Substitutions in a nanobody against an iron-only hydrogenase system regulator

The starting design was a nanobody modelled against an iron-only hydrogenase system regulator from Lentisphaerota, possibly just one domain of that protein. All structures and binding effects here were computed rather than measured, and could be mistaken.

Target sequence: MAKKKKDNHIIVAIHVTDRVKQASRVQSVLTKYGGYIKTRIGLHEAKGKAASPNGLILLELVGADRCCRTVLADLNSVIGVEAKSVVFEH

Starting nanobody: QVQLVESGGGLVQPGGSLRLSCAASRSISGLLYMGWYRQAPGKERESVASHSVSLGPDYADSVKGRFTISRDNAKNTVYLQMNSLKPEDTAVYYCTTLDSSSLEPSWGQGTQVTVSS

Backbone model:
């Protein structure tokens, strides 16, 4: 169901090159913006406490485009993290 | 989008210094994010230094203490000061930024840094 305020549907793909090293910083960013995250999906091979170095996270964001840009900026500022978005306009 | 042009690369001896510049085609005062990546021959691109408005600077462990990211809004330029350079710093260095009008980062064409004795 579309949002009442004509928000875009924004999907963010996050590639983490060293997931073990960067996990806490990535999680801190996601926690900071938790109010804007509708859906979060993690894709990686599970390996006990220490996972393999690469990982993929998918987010469905809600809110104004400005908020989504800030999320992208903070994610991309974490070393070893590259975040990209796909926008579906309504 | 914002066009980015890197400069300041070159050949330098181990222990030397270089300052890379990244000139933007538009004002950088509204940039939410700026970053430097590098790619050595035969290796994947890696992030080296970055800055976001809300998180401040971050650096790869391999360059921490030696490299400093900065900006000069009056000159529309982002810098990477590289000190105590080592042969393993040899790479093409790219700058990237995310401006307030886009959900996709802009990238420069890169500048070569070669550290050899």
């Amino acid at each position: 169901m579309a949002k009442k305020k004509k928000d875009n549907h924004i999907i963010v793909a996050i590639h983490v090159t060293d997931r073990v090293k960067q996990a806490s910083r990535v999680q801190s960013v996601l926690t900071k913006y938790g109010g804007y995250i509708k859906t979060r999906i993690g894709l990686h091979e599970a390996k006990g406490k220490a996972a393999s170095p690469n990982g993929l996270i998918l987010l469905e964001l809600v809110g104004a485009d400005r908020c989504c840009r800030t999320v992208l900026a903070d994610l991309n500022s974490v070393i070893g993290v590259e975040a990209k978005s796909v926008v579906f306009e309504h | 989008q914002v066009q980015l042009v890197e400069s300041g690369g070159g050949l330098v001896q181990p222990g030397g210094s270089l300052r890379l510049s990244c000139a933007a085609s538009r004002s950088i005062s509204g940039l939410l994010y700026m970053g430097w990546y590098r790619q050595a021959p035969g290796k994947e691109r890696e992030s080296v230094a970055s800055h976001s408005v809300s998180l401040g600077p971050d650096y790869a462990d391999s360059v921490k203490g030696r490299f400093t990211i900065s900006r000069d809004n009056a000159k529309n330029t982002v810098y990477l000061q590289m000190n105590s350079l080592k042969p393993e710093d040899t790479a093409v260095y790219y700058c990237t930024t995310l401006d307030s009008s886009s959900l996709e980062p802009s990238w420069g064409q890169g500048t070569q840094v070669t550290v050899s004795s």

Residues are numbered sequentially along each chain, not by an antibody scheme. The nanobody's three binding loops converged on a target helix running from Asp65 to Ser77. Leu32 and Tyr33 of CDR1 lay against it, as did Leu98 and Leu103 of CDR3, while CDR2 serines hydrogen-bonded to the target's Lys32, Asp74 and Ser77. Further out, the binder's Arg45, Asp58 and Asp61 formed salt bridges with the target's Glu82, Arg25 and Lys21, respectively. Each round altered the best design so far, the incumbent, and was judged against it.

Round 1 put phenylalanine in place of Leu103, a CDR3 residue that rested on the target's Arg69. Under this substitution, predicted binding was better, and the variant became the incumbent. The ring kept Arg69 and also reached Asp65, Cys68 and Leu72 on the helix and Ile10 and Val87 on the strands. It probably covered a largely nonpolar patch that leucine had left unfilled.

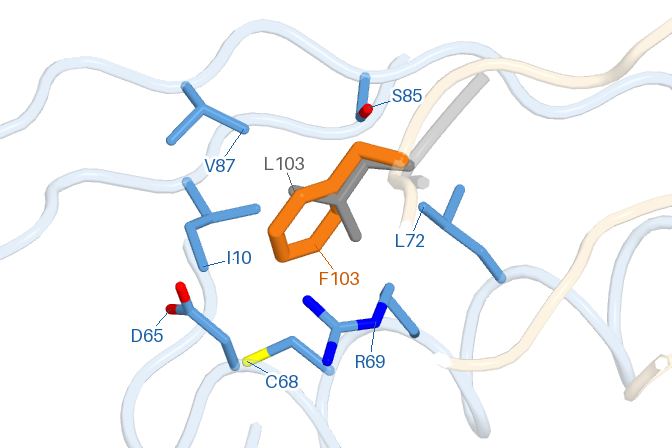
Phenylalanine in place of Leu103 near Ile10, Cys68, Arg69, Leu72 and Val87, with the old side chain gray, the new one orange and target residues blue. Each close-up shows one of several predicted models, with close polar atoms joined by dashes; the text follows the consensus of the predictions, so the two can differ.

Round 2 tried asparagine in place of Leu55, which lay in CDR2 against the target's Asp74. Following the substitution, the complex showed greatly impaired predicted binding. No reliable pose emerged, so new contacts could not be read. Asparagine is close to leucine in size but polar, which suggests that nonpolar packing mattered here, even beside a charged residue.

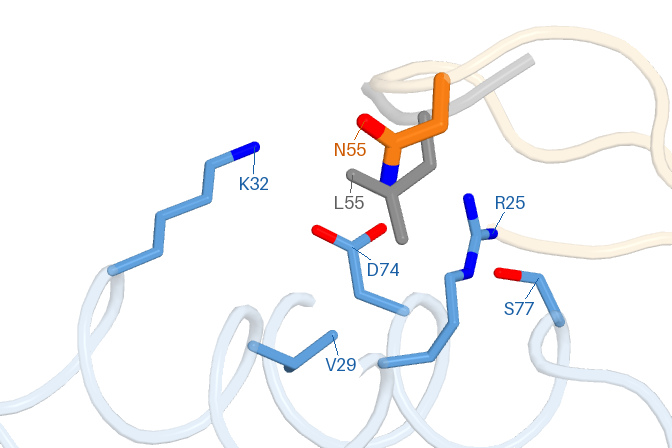
Asparagine in place of Leu55, laid onto the incumbent's pose near the target's Val29, Lys32, Asp74 and Ser77.

Round 3 combined threonine in place of Tyr33 with tyrosine in place of Phe103. The CDR1 tyrosine had covered the target's Ala73, Asn76 and Ser77, and the phenylalanine the patch around Cys68. In this binder, the pair reduced predicted binding, and the pose was uncertain. Losing a ring at 33 or burying a hydroxyl at 103 could each have been responsible.

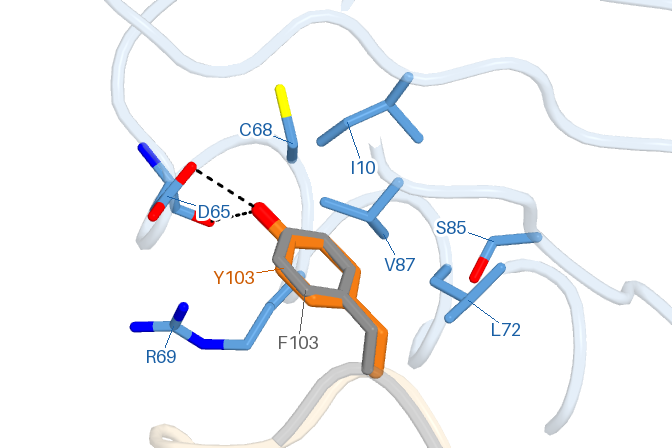
Tyrosine in place of Phe103 near the target's Ile10, Cys68, Leu72 and Val87.

Round 4 brought valine in place of Leu55, the Asp74 contact, and arginine in place of CDR3's Ser102, which grazed the target's Arg69. Under these substitutions, modelled binding was far worse, with no dependable pose. Valine may have been too short, or the two arginines may have repelled each other.

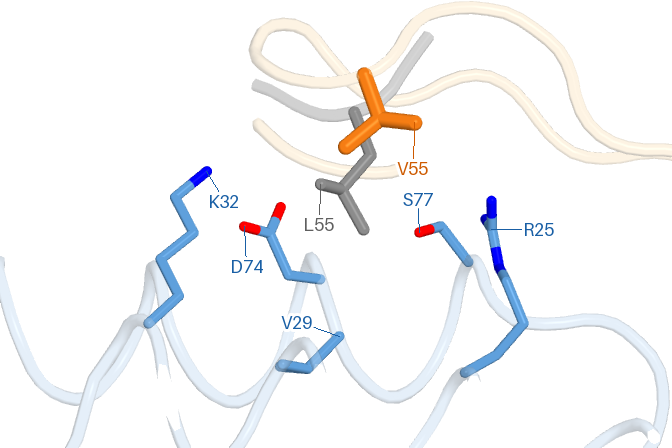
Valine in place of Leu55, laid onto the incumbent's pose near the target's Val29, Lys32 and Asp74.

Round 5 set histidine in place of Leu55, again beside the target's Asp74. Following this change, the complex showed severely impaired predicted binding and could not be positioned with confidence. Histidine is flat and polar, so the three replacements together suggested a need for both leucine's reach and its hydrocarbon character.

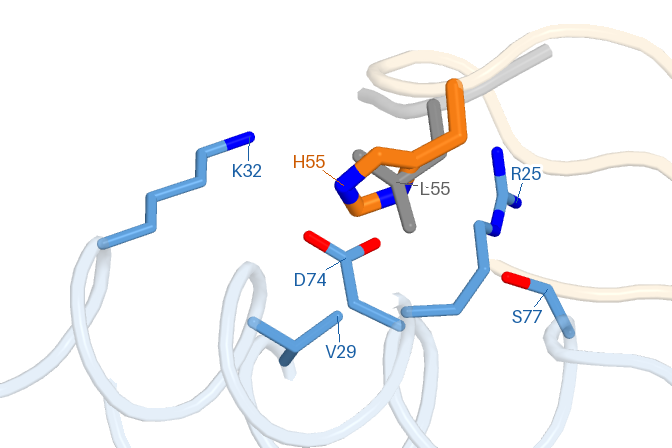
Histidine in place of Leu55, laid onto the incumbent's pose near the target's Val29, Lys32 and Asp74.

Round 6 introduced aspartate in place of Leu32, which leaned from CDR1 onto the target's Arg69 and Ala73. In this binder, aspartate sharply reduced computed binding and left no trustworthy pose. Pairing with Arg69 might have seemed plausible, but stripping water from a carboxylate is costly, and alanine offers a charge nothing in return.

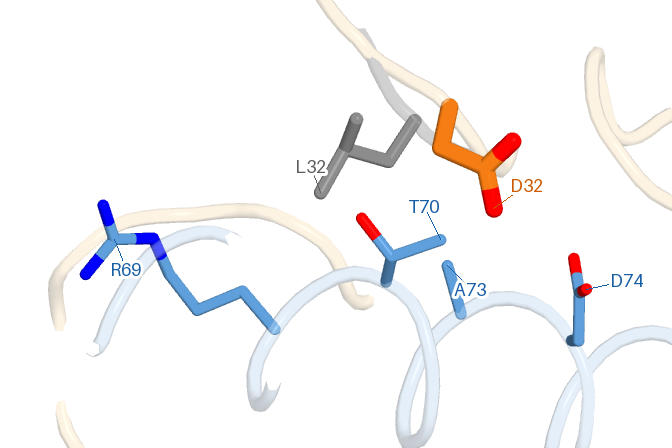
Aspartate in place of Leu32, laid onto the incumbent's pose near the target's Arg69, Thr70, Ala73 and Asp74.

Round 7 paired tyrosine in place of Ser100 with aspartate in place of Phe103, both in CDR3. The serine's backbone had hydrogen-bonded to the target's Arg69, and the ring had lain between helix and strands. Under the pair, predicted binding was far worse, and the pose was unresolved. A charge on that nonpolar patch, near the target's Asp65, was a likely cause, though the bulky tyrosine may have contributed.

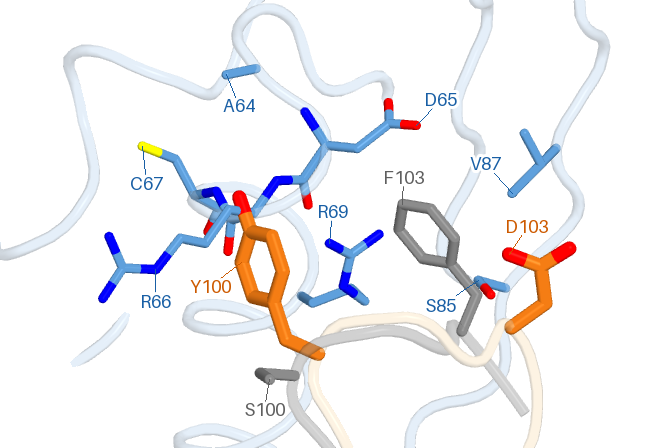
Aspartate in place of Phe103 and tyrosine in place of Ser100, laid onto the incumbent's pose near the target's Asp65, Arg69 and Val87.

Round 8 placed asparagine in place of Ser101 and lysine in place of Pro105. In CDR3, the serine had only brushed the target's Arg69, and the proline had no lasting contact. Following these substitutions, the complex showed improved predicted binding, and both were carried forward. Asn101 held no steady contact, but Lys105 lay against the target's Asn76 and hydrogen-bonded to it. Elsewhere, Leu32 picked up the target's Thr70, while Phe103 lost Ile10 and the CDR2 serines shed some contacts. Reaching Asn76 may have helped, although neither substitution was tested alone.

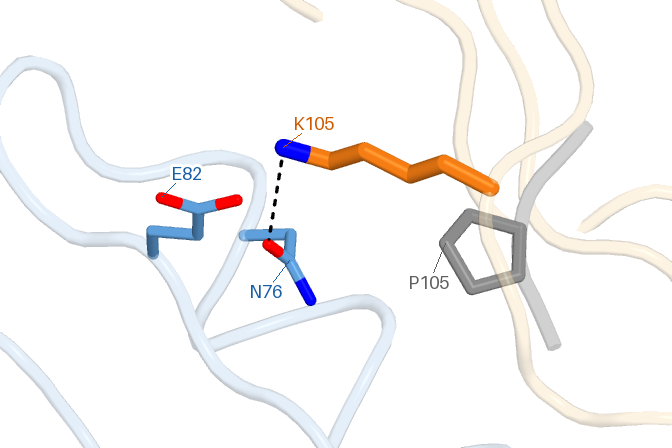
Lysine in place of Pro105 near the target's Asn76 and Glu82.

Round 9 tested asparagine in place of Ser100, whose backbone bonded to the target's Arg69. In this binder, the substitution did not appreciably alter predicted binding, and the incumbent stayed. Asn100 kept the bond and added some packing on Arg69. A main-chain bond can survive a change of side chain, which probably explains the tolerance.

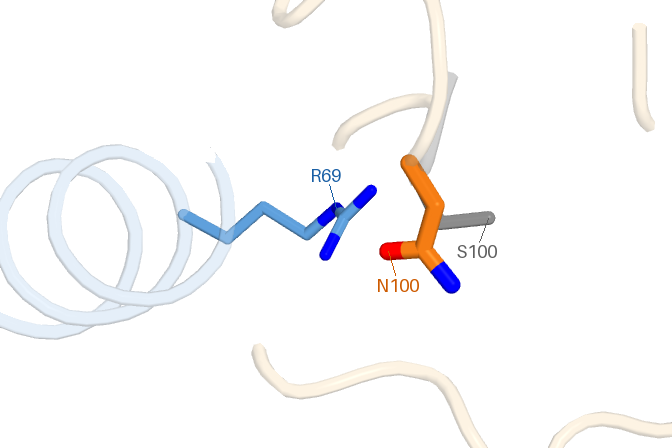
Asparagine in place of Ser100 beside the target's Arg69.

Round 10 used phenylalanine in place of Tyr33, over the target's Ala73, Asn76 and Ser77, and threonine in place of Phe103, on the patch around Cys68. Under these substitutions, modelled binding was worse. Phe33 kept the tyrosine's partners, whereas Thr103 gave up the whole patch and touched only the target's Ser85. That points toward the missing ring at 103, without clearing the change at 33.

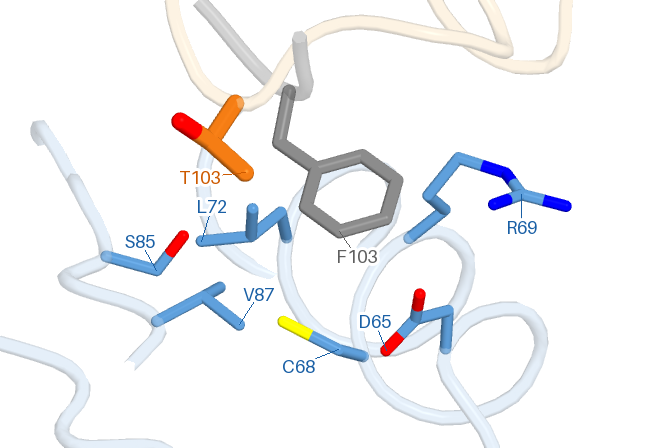
Threonine in place of Phe103 near the target's Cys68, Arg69, Leu72, Ser85 and Val87.

Round 11 took asparagine in place of Ser100, the backbone partner of the target's Arg69, and serine in place of Asn101, which had no steady partner. Following the pair, the complex showed essentially unchanged predicted binding, so neither was kept. Asn100 behaved as before, and Ser101 made no lasting contact. Position 101 thus seemed to matter little, hinting that Lys105 had supplied the gain in round 8.

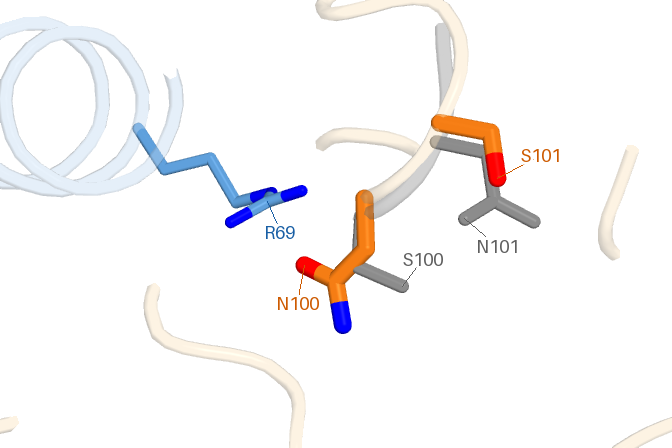
Asparagine in place of Ser100 and serine in place of Asn101 near the target's Arg69.

Round 12 put tryptophan in place of Tyr33, on the target's Ala73, Asn76 and Ser77, and leucine in place of Tyr59, a CDR2 residue that skimmed the target's Ile79. In this binder, the two reduced predicted binding. Trp33 kept its partners and added a hydrogen bond to the Asn76 backbone, and Leu59 still skimmed Ile79, but the binder's Ser52 lost its bond to Ser77. The larger ring may have disturbed CDR2, though so might the loss of Tyr59.

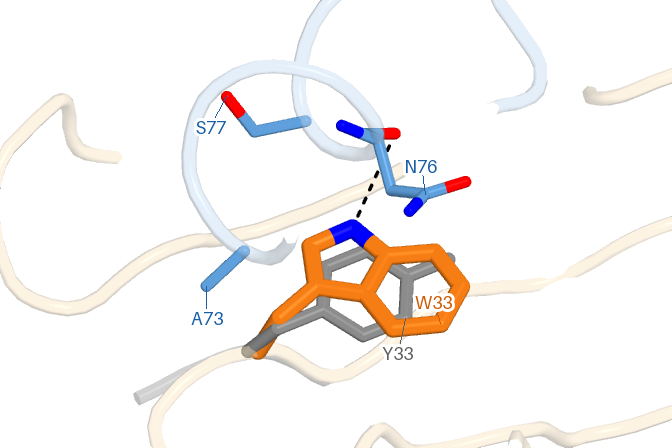
Tryptophan in place of Tyr33 near the target's Ala73, Asn76 and Ser77.

Round 13 joined alanine in place of Asp58 with leucine in place of Lys105. The CDR2 aspartate had a salt bridge to the target's Arg25, packed on Arg25 and Ile79, and bonded to the Ile79 backbone; the lysine had engaged Asn76. Under these substitutions, predicted binding was better, and the variant became the incumbent. Ala58 kept only the packing on Ile79, and Leu105 only that on Asn76. Leu32 left Thr70, while Phe103 regained Ile10 and bonded through its backbone to the target's Ser85. The lost polar links may have barely repaid the cost of shedding water, or CDR3 may have seated better. Neither substitution could be credited alone.

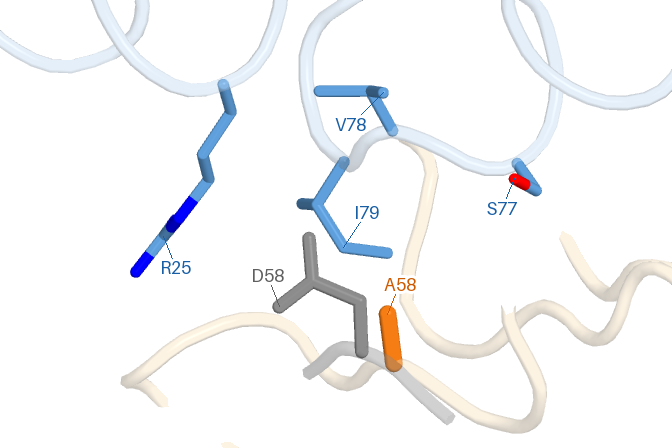
Alanine in place of Asp58 near the target's Arg25 and Ile79.

Round 14 tried asparagine in place of Leu55, against the target's Asp74, with lysine in place of Leu105, against Asn76. Following these changes, the complex showed impaired predicted binding. Lys105 bonded to Asn76 and formed a salt bridge with the target's Glu82, and Asn55 bonded to Ser77. However, the binder's Ser52 and Ser54 lost their bonds to Ser77 and Lys32. Given round 2, the asparagine was the likelier cause, perhaps by unsettling CDR2.

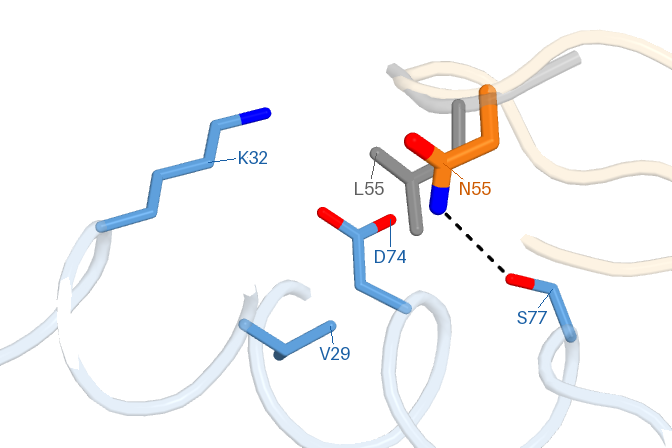
Asparagine in place of Leu55 near the target's Lys32, Asp74 and Ser77.

Round 15 combined asparagine in place of Leu55, the Asp74 contact, with serine in place of Asn101, now just brushing the target's Arg69. In this binder, the combination reduced computed binding. Ser101 brushed Arg69 likewise, while Asn55 again bonded to the target's Ser77 as Ser52 let go of it. The asparagine apparently traded one hydrogen bond for another and forfeited leucine's packing.

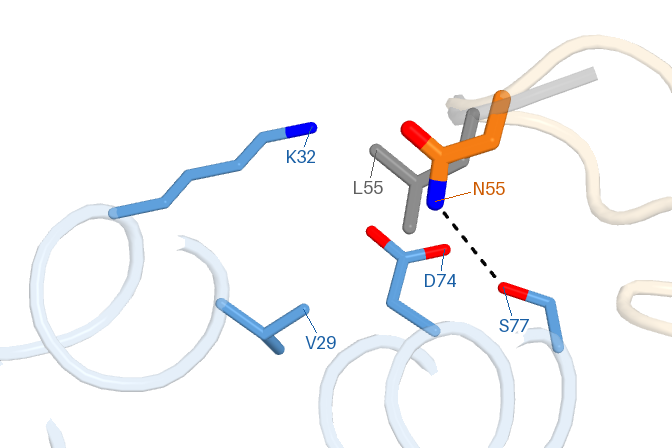
Asparagine in place of Leu55 among the target's Val29, Lys32, Asp74 and Ser77.

Round 16 brought tyrosine in place of Asn101, which grazed the target's Arg69, and tryptophan in place of Ser102, whose backbone now bonded to it. Under these substitutions, predicted binding was worse. Tyr101 found no steady partner, Trp102 only glanced off the target's Ser85, and the backbone bonds from both 100 and 102 to Arg69 disappeared. The added bulk probably reshaped the loop.

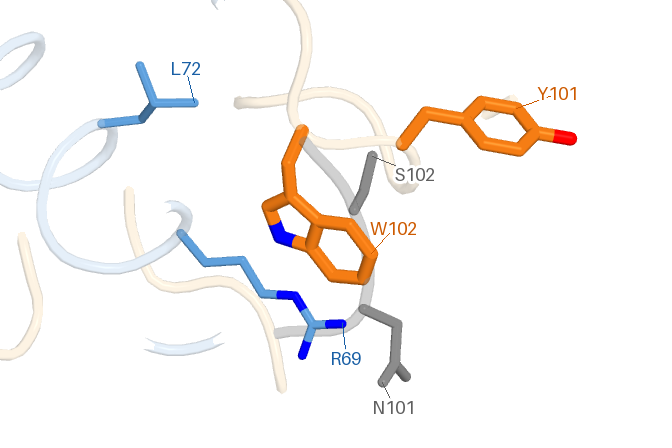
Tyrosine in place of Asn101 and tryptophan in place of Ser102 near the target's Arg69 and Leu72.

Round 17 returned to asparagine in place of Ser100, still bonded through its backbone to the target's Arg69. Following the substitution, the complex showed about the same predicted binding, and the incumbent stayed. The bond persisted, again suggesting that the main chain did the work.

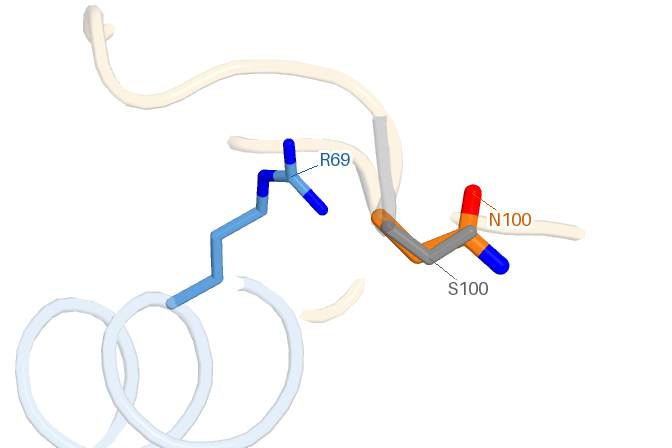
Asparagine in place of Ser100 next to the target's Arg69.

The best design overall came from round 13, with alanine in place of Asp58, asparagine in place of Ser101, phenylalanine in place of Leu103 and leucine in place of Pro105. Its predicted binding was far better than the starting design's, although the modelled interface was only moderately certain.

Final nanobody: QVQLVESGGGLVQPGGSLRLSCAASRSISGLLYMGWYRQAPGKERESVASHSVSLGPAYADSVKGRFTISRDNAKNTVYLQMNSLKPEDTAVYYCTTLDSNSFELSWGQGTQVTVSS

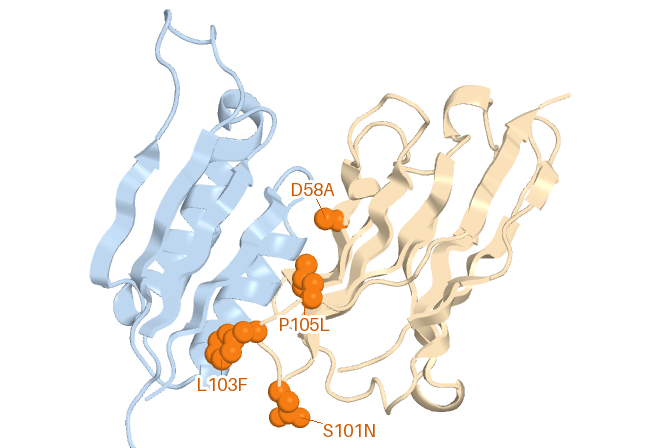
The whole final complex, with the target pale blue, the binder pale orange and side chains that differ from the start as orange spheres.

For this target, the predictions favored nonpolar cover along the helix from Asp65 to Ser77. The clearest preferences were phenylalanine at binder position 103, between that helix and the target's Ile10 and Val87, and leucine at 55 and 32. Tyrosine at 33 and leucine at 105 flanked the target's Asn76, and alanine sufficed at 58, though these were judged only in paired changes. The favored designs also kept Ser52 and Ser54 bonded to the target's Lys32, Asp74 and Ser77, and small polar residues at 100 to 102, where the backbone held Arg69. Leu98 and the framework salt bridges to Lys21 and Glu82 persisted but went untested. The predictions argued against aspartate at 32, polar or short side chains at 55 and 103, bulky ones at 100 to 102, and new hydrogen bonds gained at the expense of existing packing.